The starting design is a 92-residue minibinder that lays its first two helices against a thioredoxin from Cytophagia.

Target sequence: MTPINTTPSTVLILFYQTVGIEQCAVFEQLKAQFSNQAKFIMVEVGHNPEVANSFEINTATLPTIVEINNGKETWRHMGAFETNDMIQHLAGFHGQDMMYA

Starting design: MKKEDRKEIERQMRRVIFLAKAVPDPDIGIDLLRNLFKDVKEKITDKEVLKEISKGFRELERIIRHLKVEDQKDKVEPVLNRIVKKLEEAED

The predicted pose of the binder on its target:
């Protein structure tokens, strides 16, 4: 068995636009705290229209976070997000396999 | 596999390839492809089809690793189309 649950197989992608978006700073704070649990990728939509289109990103719903687990999208959040809500999502939903049961 | 599963795999494969273009580290794109292939492997029972799909994924990884990001699209599409055709052979 590979230690997939202890090795980051989760990717979080922040889709955003340039200039003035404060949500990038929140995402960087999350990256600093959770980099051993997920890969954090930031994609500026205007410079990467092919990526944004492929993920069906609507500029009206930016910023958008897309979560990929084991190569598949499992969750997305559209619109502004707060650090604490994302921390709870990351800590409770994708933390670790429960080994005590 | 169901037609819906094949379409979803194709969609996710294209997403990963475009994302690989956007990130500077080729290992990120390669890791994403490998994780996607693990999901694909669980959905295909025909061993010969799976073997050909595996070859296609490894060719994509090689392209990402050895080519400049802006040059990858023309090299990638023929491999993608080959993989998609093999996925269609695995449909129920």
């Amino acid at each position: 068995m590979t230690p997939i649950n202890t090795t980051p197989s989760t990717v979080l992608i922040l889709f955003y636009q340039t200039v003035g978006i404060e949500q990038c700073a929140v995402f960087e704070q999350l990256k600093a705290q959770f980099s051993n649990q997920a890969k954090f990728i930031m994609v500026e939509v205007g410079h990467n229209p092919e990526v944004a289109n492929s993920f069906e990103i609507n500029t009206a719903t930016l910023p958008t976070i897309v979560e990929i687990n084991n190569g598949k999208e499992t969750w997305r959040h559209m619109g502004a997000f707060e650090t604490n809500d994302m921390i709870q999502h990351l800590a409770g939903f994708h933390g670790q396999d429960m080994m005590y049961a | 596999m169901k037609k819906e599963d094949r379409k979803e795999i194709e969609r996710q494969m294209r997403r990963v390839i475009f994302l690989a273009k956007a990130v500077p580290d080729p290992d990120i794109g390669i890791d994403l492809l490998r994780n996607l292939f693990k999901d694909v492997k669980e959905k295909i029972t025909d061993k010969e089809v799976l073997k050909e799909i595996s070859k296609g994924f490894r060719e994509l990884e090689r392209i990402i690793r050895h080519l400049k990001v802006e040059d990858q699209k023309d090299k990638v599409e023929p491999v993608l189309n080959r993989i998609v055709k093999k996925l269609e052979e695995a449909e129920d």

On binder helix 1, R11, R15, F18 and K21 meet the target's helix and loop from E50 to E56, while L19 rests on the target's strand residues I13 and I41. On binder helix 2, I28 and L32 cover target I41 and V11, and D31 and D39 pair with target K39 and K72. All structures and effects described here come from computer prediction, not experiment. Each mutant is built on the incumbent, the best design so far, and compared with it.

## Mutant 1

Q: Binder R15 touches target S54 and F55 and pairs with target E73; binder L36 grazes target N70 and G71. Does R15N+L36V qualify as an improvement?

A: It doesn't; predicted binding goes down. N15 hydrogen-bonds to target S54 and keeps F55 but loses the salt bridge, and V36 falls out of reach. Either loss could matter.

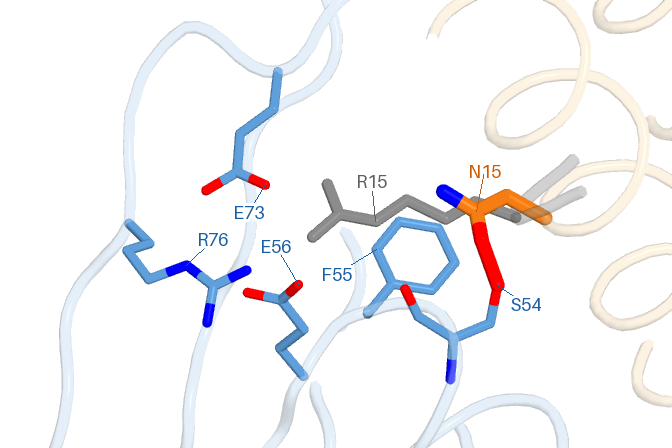
R15N beside target S54, F55 and E73, with the old side chain gray, the new one orange and target residues blue. Dashes in these pictures mark polar contacts in a single prediction; a bond that most other predictions lack is treated as absent in the text.

## Mutant 2

Q: Binder L19 rests on target I13 and I41, and binder L36 skims target N70 and G71. Does L19H+L36I hold the target more firmly?

A: No, far less firmly in the prediction, which finds no reliable pose. A polar histidine probably suits that hydrophobic patch poorly, though L36I may contribute.

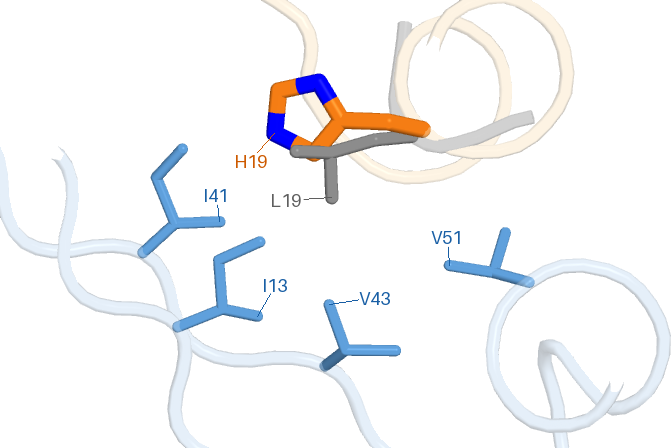
L19H beside target I13, I41, V43 and V51.

## Mutant 3

Q: Binder K38 has no lasting target contact, while binder D39 forms a salt bridge with target K72. How does K38Y+D39Q change affinity?

A: Predicted affinity stays about level, so the incumbent remains. Y38 reaches target I4, and Q39 hydrogen-bonds to the backbone of target N70, perhaps offsetting the lost bridge.

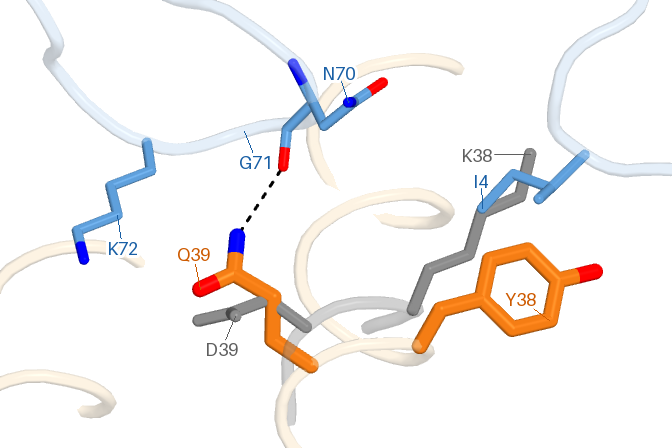
K38Y+D39Q beside target I4, N70 and K72.

## Mutant 4

Q: Binder R11 pairs with target E56, and binder R15 with target E73. Would R11K+R15N earn a place on a budget reserved for improvements?

A: It wouldn't; modelled binding drops. K11 keeps its charge but finds no regular partner, and N15 holds only target S54 and F55. Losing both salt bridges is the likely cost.

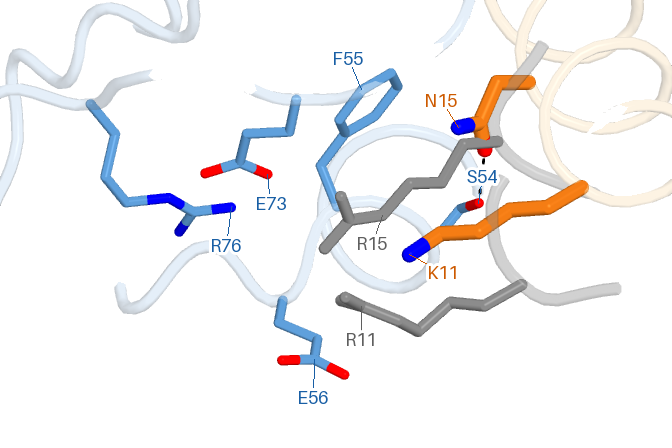
R11K+R15N beside target S54, F55, E56 and E73.

## Mutant 5

Q: Binder R15 hydrogen-bonds to the backbone of target S54, and binder N35 lies against target N70. Is the target bound more firmly with R15L+N35R?

A: No, much less firmly by prediction, and the model cannot place the binder with confidence. Leucine's side chain offers no hydrogen bond, and arginine may crowd the target's loop.

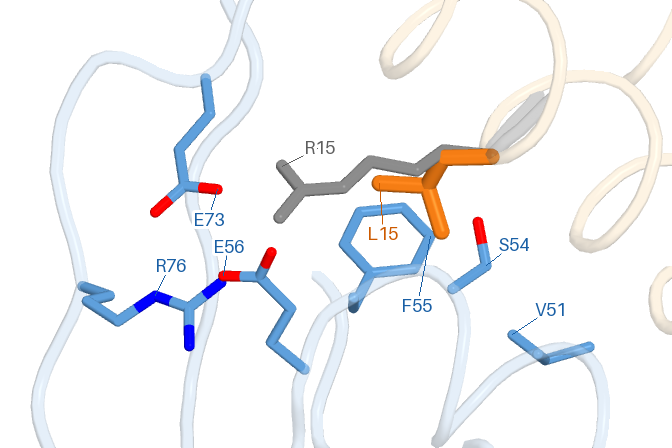
R15L laid onto the earlier design's pose, beside target S54, F55 and E73.

## Mutant 6

Q: Binder R15 spans target S54, F55 and E73, whereas binder K73, on helix 4, sits off the interface. What does R15N+K73L do to affinity?

A: It lowers predicted affinity. L73 also stays clear of the target, while N15 again keeps S54 and F55 without the salt bridge. This suggests that asparagine is a poor trade in the present design.

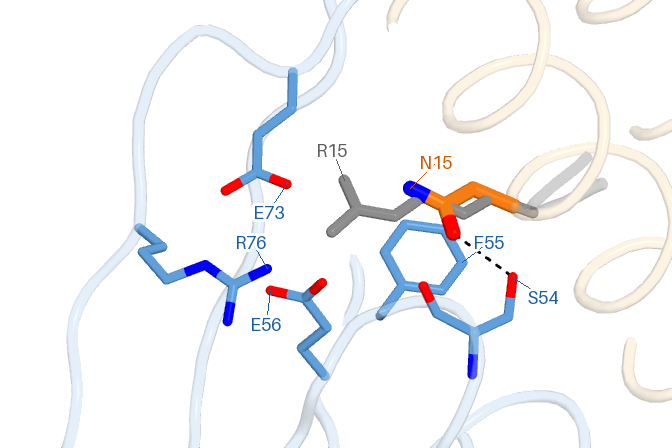
R15N beside target S54, F55 and E73.

## Mutant 7

Q: Binder F18 lies across target E50, V51 and S54; binder K41 has no regular partner. Does F18E+K41E make the cut?

A: It does; predicted binding goes up, and this becomes the incumbent. E18 touches the same residues and E41 stays off the target. Binder N35 gains a hydrogen bond to target S9, while binder K21 loses its bridge to target E50. These contacts don't readily explain the gain.

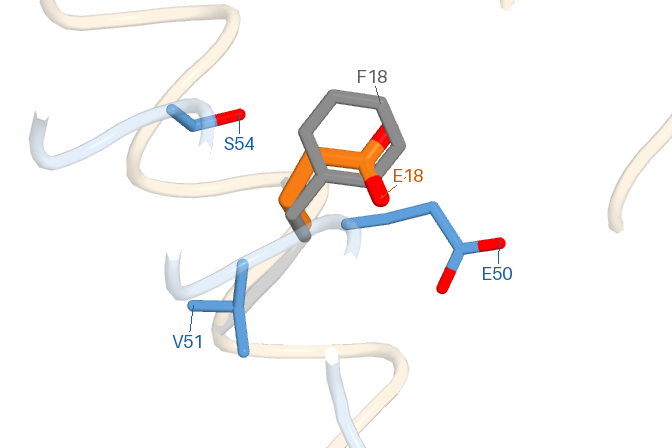
F18E beside target E50, V51 and S54.

## Mutant 8

Q: Binder R15 and E18 flank target S54, with R15 also bridging to target E73. Does R15F+E18F tighten the hold?

A: No, the predicted hold is far looser, with no dependable pose. F18 was tolerated in the starting design, so suspicion falls on F15, a bulky ring with no polar group.

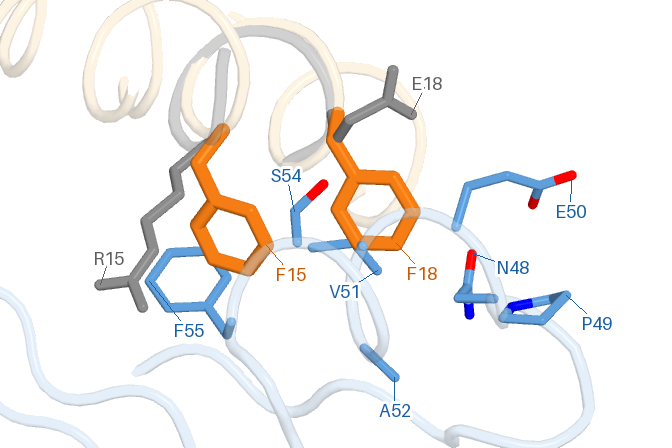
R15F+E18F laid onto the earlier design's pose, beside target E50, V51, S54 and F55.

## Mutant 9

Q: Binder A22 touches target N48, and binder V23 brushes target I41. How does affinity respond to A22I+V23A?

A: It is predicted to change little, and the incumbent stays. I22 reaches target V43 and V51, A23 still brushes target I41, and binder I28 picks up target K39. Added hydrophobic contact at 22 may be balanced by the smaller residue at 23.

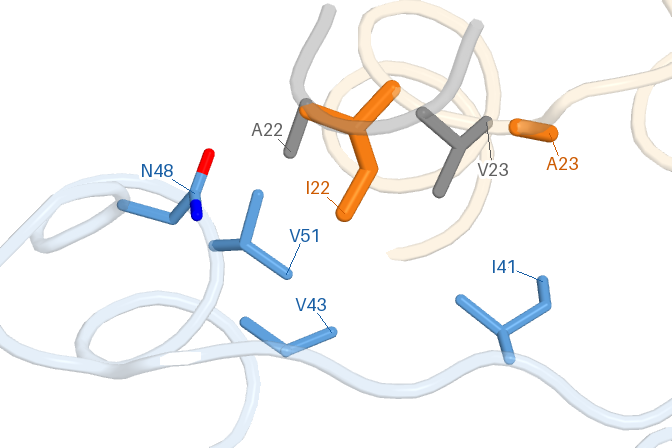
A22I+V23A beside target I41, V43, N48 and V51.

## Mutant 10

Q: Binder R15 engages target S54, F55 and E73, and binder L19 covers target I13 and I41. Does R15L+L19V count as an improvement?

A: It doesn't; computed binding falls steeply, and no trustworthy pose emerges. Position 15 loses its polar group and valine may be too short for the target's strands, but the effects cannot be separated.

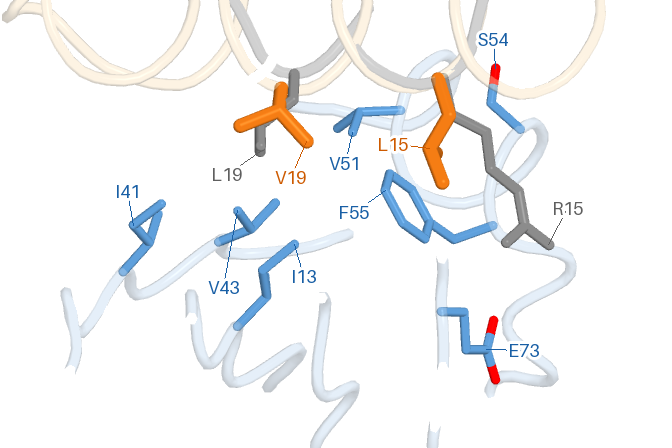
R15L+L19V laid onto the earlier design's pose, beside target I13, I41, S54 and F55.

## Mutant 11

Q: Binder L19 sits on target I13 and I41, and binder D27 just reaches target K39. Does L19M+D27N grip more firmly?

A: No, less firmly in the model. M19 keeps target I41 but loses I13, and N27 still skims target K39. Binder L32 and N35 also let go of target I68 and S9, respectively. Leucine's branched shape may fill this patch better.

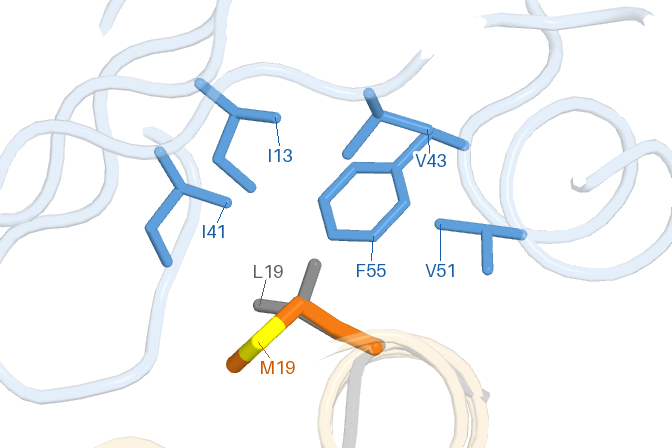
L19M beside target I13, I41 and F55.

## Mutant 12

Q: Binder A22 meets target N48, and binder L32 rests on target V11 and I68. Which way does A22L+L32Y move affinity?

A: Predicted affinity falls. L22 reaches target I41, V43 and V51, while Y32 adds target N70, G71 and a hydrogen bond to the S9 backbone. However, binder N35 loses target S9 and N70, binder Q12 loses target K72, and binder E18 nears the like-charged target E50. The larger side chains may displace their neighbours.

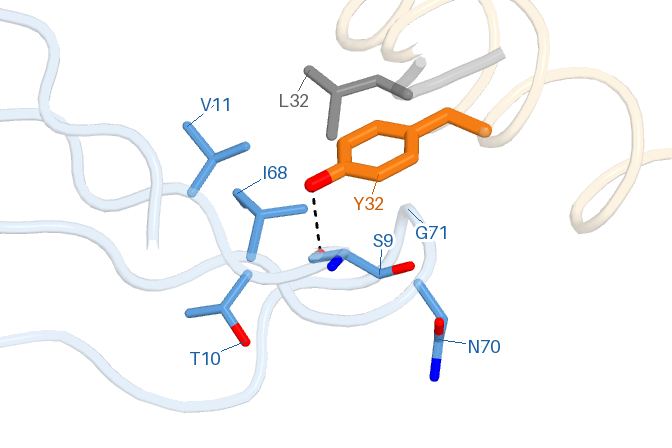
L32Y beside target S9, V11, I68, N70 and G71.

## Mutant 13

Q: Binder Q12 touches target K72; binder N35 hydrogen-bonds to target S9 and leans on N70. Does Q12N+N35G qualify as a gain?

A: It qualifies; predicted binding rises, making this the incumbent. N12 keeps target K72, and G35 only grazes target N70. Binder V23 settles onto target I41 and binder L32 onto target G71. Smaller residues may let the helices sit closer, though neither replacement can be credited alone.

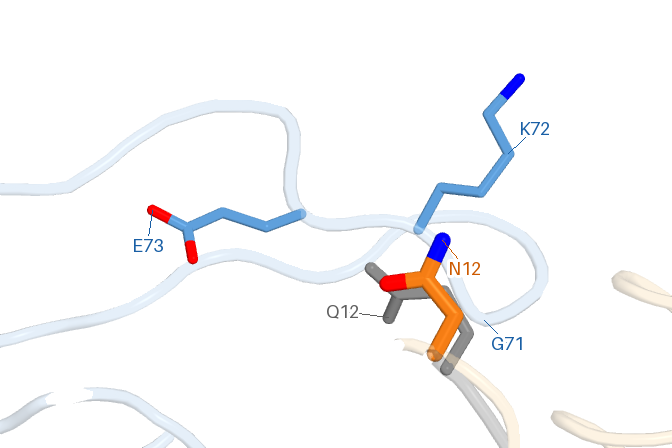
Q12N beside target G71, K72 and E73.

## Mutant 14

Q: Binder E18 contacts target E50, V51 and S54, while binder A22 now skims target N48 and V51. Is the complex firmer with E18V+A22P?

A: No, about as firm in the prediction, so the incumbent stands. V18 keeps only target V51, P22 meets target V43, N48 and V51, and binder L19 adds target F55. Gains and losses may cancel.

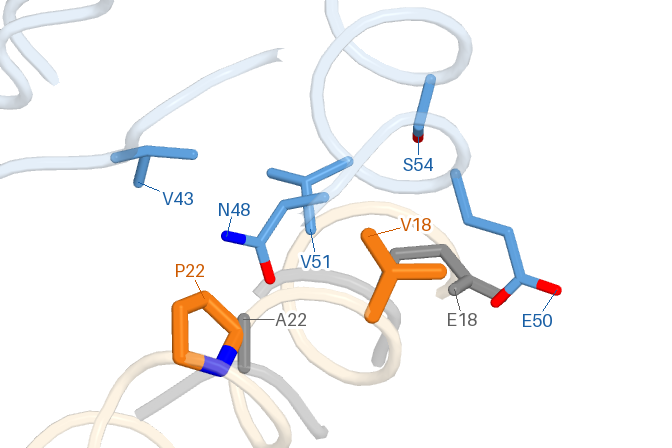
E18V+A22P beside target V43, N48, V51 and S54.

## Mutant 15

Q: Binder R15 now bridges to both E56 and E73 of the target, and binder E18 lies along target E50, V51 and S54. How does R15T+E18T affect affinity?

A: It reduces modelled affinity. T15 touches target S54 and F55 without a hydrogen bond or salt bridge, and T18 loses target S54. Binder N12 and V23 release target K72 and I41, respectively. The missing polar contacts at 15 probably contribute.

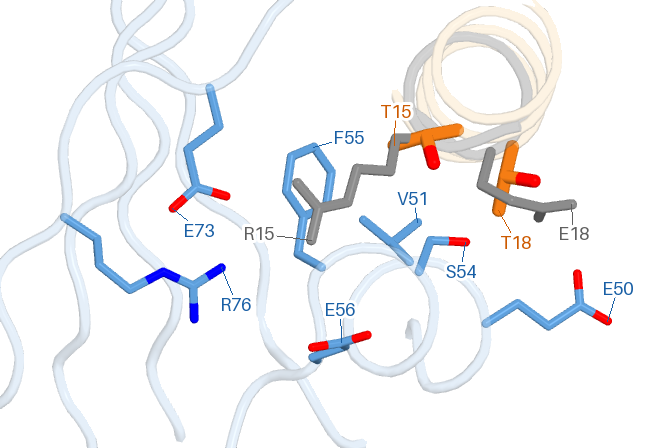
R15T+E18T beside target E50, S54, F55, E56 and E73.

## Mutant 16

Q: Binder D25 brushes target K39, and binder L32 covers target V11 and G71. Is D25A+L32R worth funding as an improvement?

A: It isn't; predicted binding drops sharply. A25 leaves the target, while R32 keeps leucine's partners. So small a shift in contacts explains little, but burying a charge against target V11 is plausibly expensive.

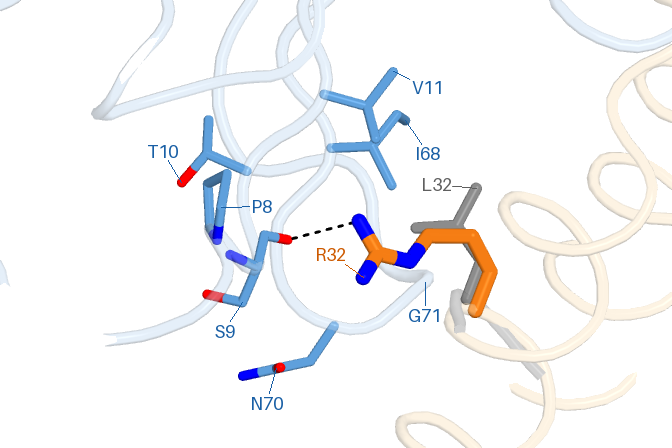
L32R beside target V11, I68 and G71.

## Mutant 17

Q: Binder R15 holds target S54, F55, E56 and E73; binder A22 lightly touches target N48 and V51. Does R15N+A22I bind more firmly?

A: Yes, more firmly by prediction, and it becomes the incumbent. N15 hydrogen-bonds to target S54 and keeps F55, and I22 covers target V43 and V51. Binder R11 takes over the bridge to target E73, binder N12 bonds to that residue's backbone, and binder E18 leaves target E50. Earlier R15N mutants lacked this compensation, which may explain their different outcome.

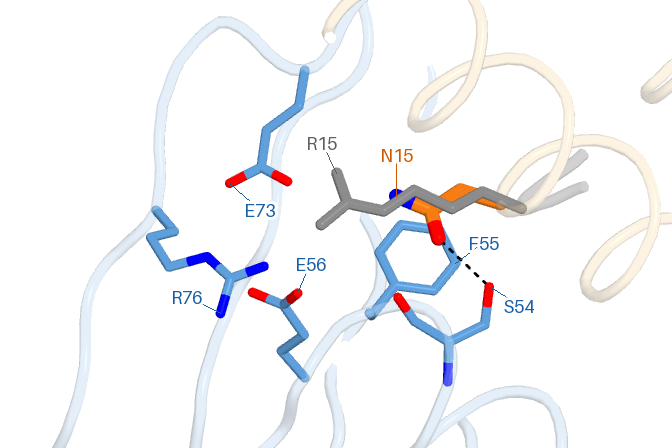
R15N beside target S54, F55, E56 and E73.

## Mutant 18

Q: Binder N15 hydrogen-bonds to target S54 and touches F55, and binder D31 grazes target S9. What happens to affinity with N15T+D31N?

A: Predicted affinity falls a long way. T15 keeps both neighbours but lacks the hydrogen bond, and N31 loses contact. Binder R11 gains a bridge to target E56, but binder E18 approaches target E50. The lost bond and that repulsion may both count, as may removing the charge at 31.

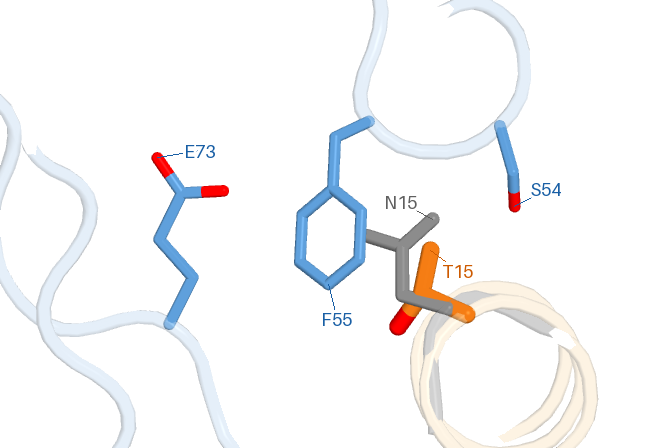
N15T beside target S54, F55 and E73.

## Mutant 19

Q: Binder E18 rests on target V51 and S54, and binder G35 skims target N70. Does E18D+G35F qualify as an advance?

A: It doesn't; computed binding is much weaker. D18 adds a hydrogen bond to target S54 but sits near the like-charged E50, which binder K21 pairs with again. F35 presses on target S9 and N70, while binder I28 loses target I41 and binder L36 loses its backbone bond to target N70. The ring may wedge helix 2 away.

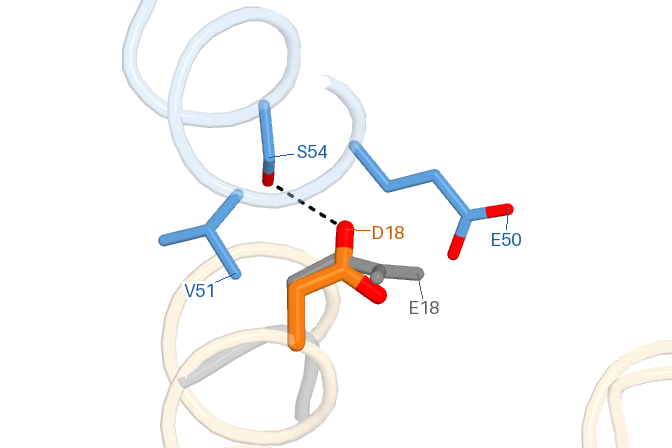
E18D beside target E50, V51 and S54.

## The resulting design

The best design overall is mutant 17, carrying Q12N+R15N+F18E+A22I+N35G+K41E. Its interface is modelled with confidence, and its predicted binding is far better than the starting design's.

Final sequence: MKKEDRKEIERNMRNVIELAKIVPDPDIGIDLLRGLFKDVEEKITDKEVLKEISKGFRELERIIRHLKVEDQKDKVEPVLNRIVKKLEEAED

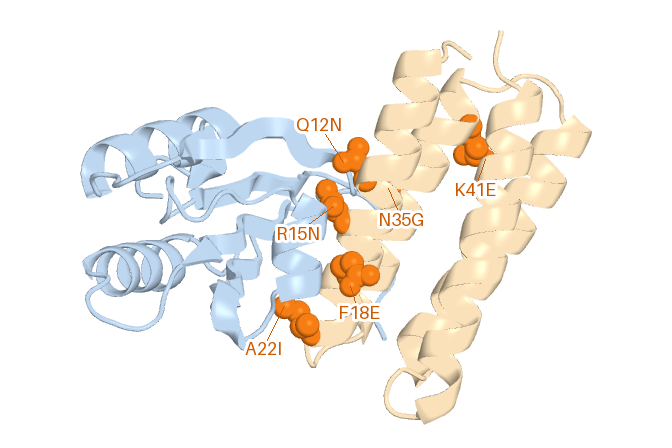
The whole final complex, with the target pale blue, the binder pale orange and side chains that differ from the start as orange spheres.

## What this target wants

The predictions favor a hydrophobic centre in which binder L19, I22, V23, I28 and L32 cover target V11, I13, I41, V43, V51 and I68. Leucine looks best at 19 and 32, although every alternative was tried alongside another replacement. Position 22 accepts more bulk than alanine.

Around that centre, they favor polar partners. Binder position 15 does best with a hydrogen bond to target S54, from arginine or, when binder R11 and N12 engage target E73, from asparagine. Binder E18 lies on target V51 and S54 but appears replaceable. At the target's N70 to K72 stretch, the favored arrangement is glycine at binder 35, a backbone hydrogen bond from L36 and a polar residue at 39.

The predictions argue against leucine, phenylalanine or threonine at binder 15, charge or aromatic bulk at 32, large side chains at 35, and acidic groups pressed toward target E50.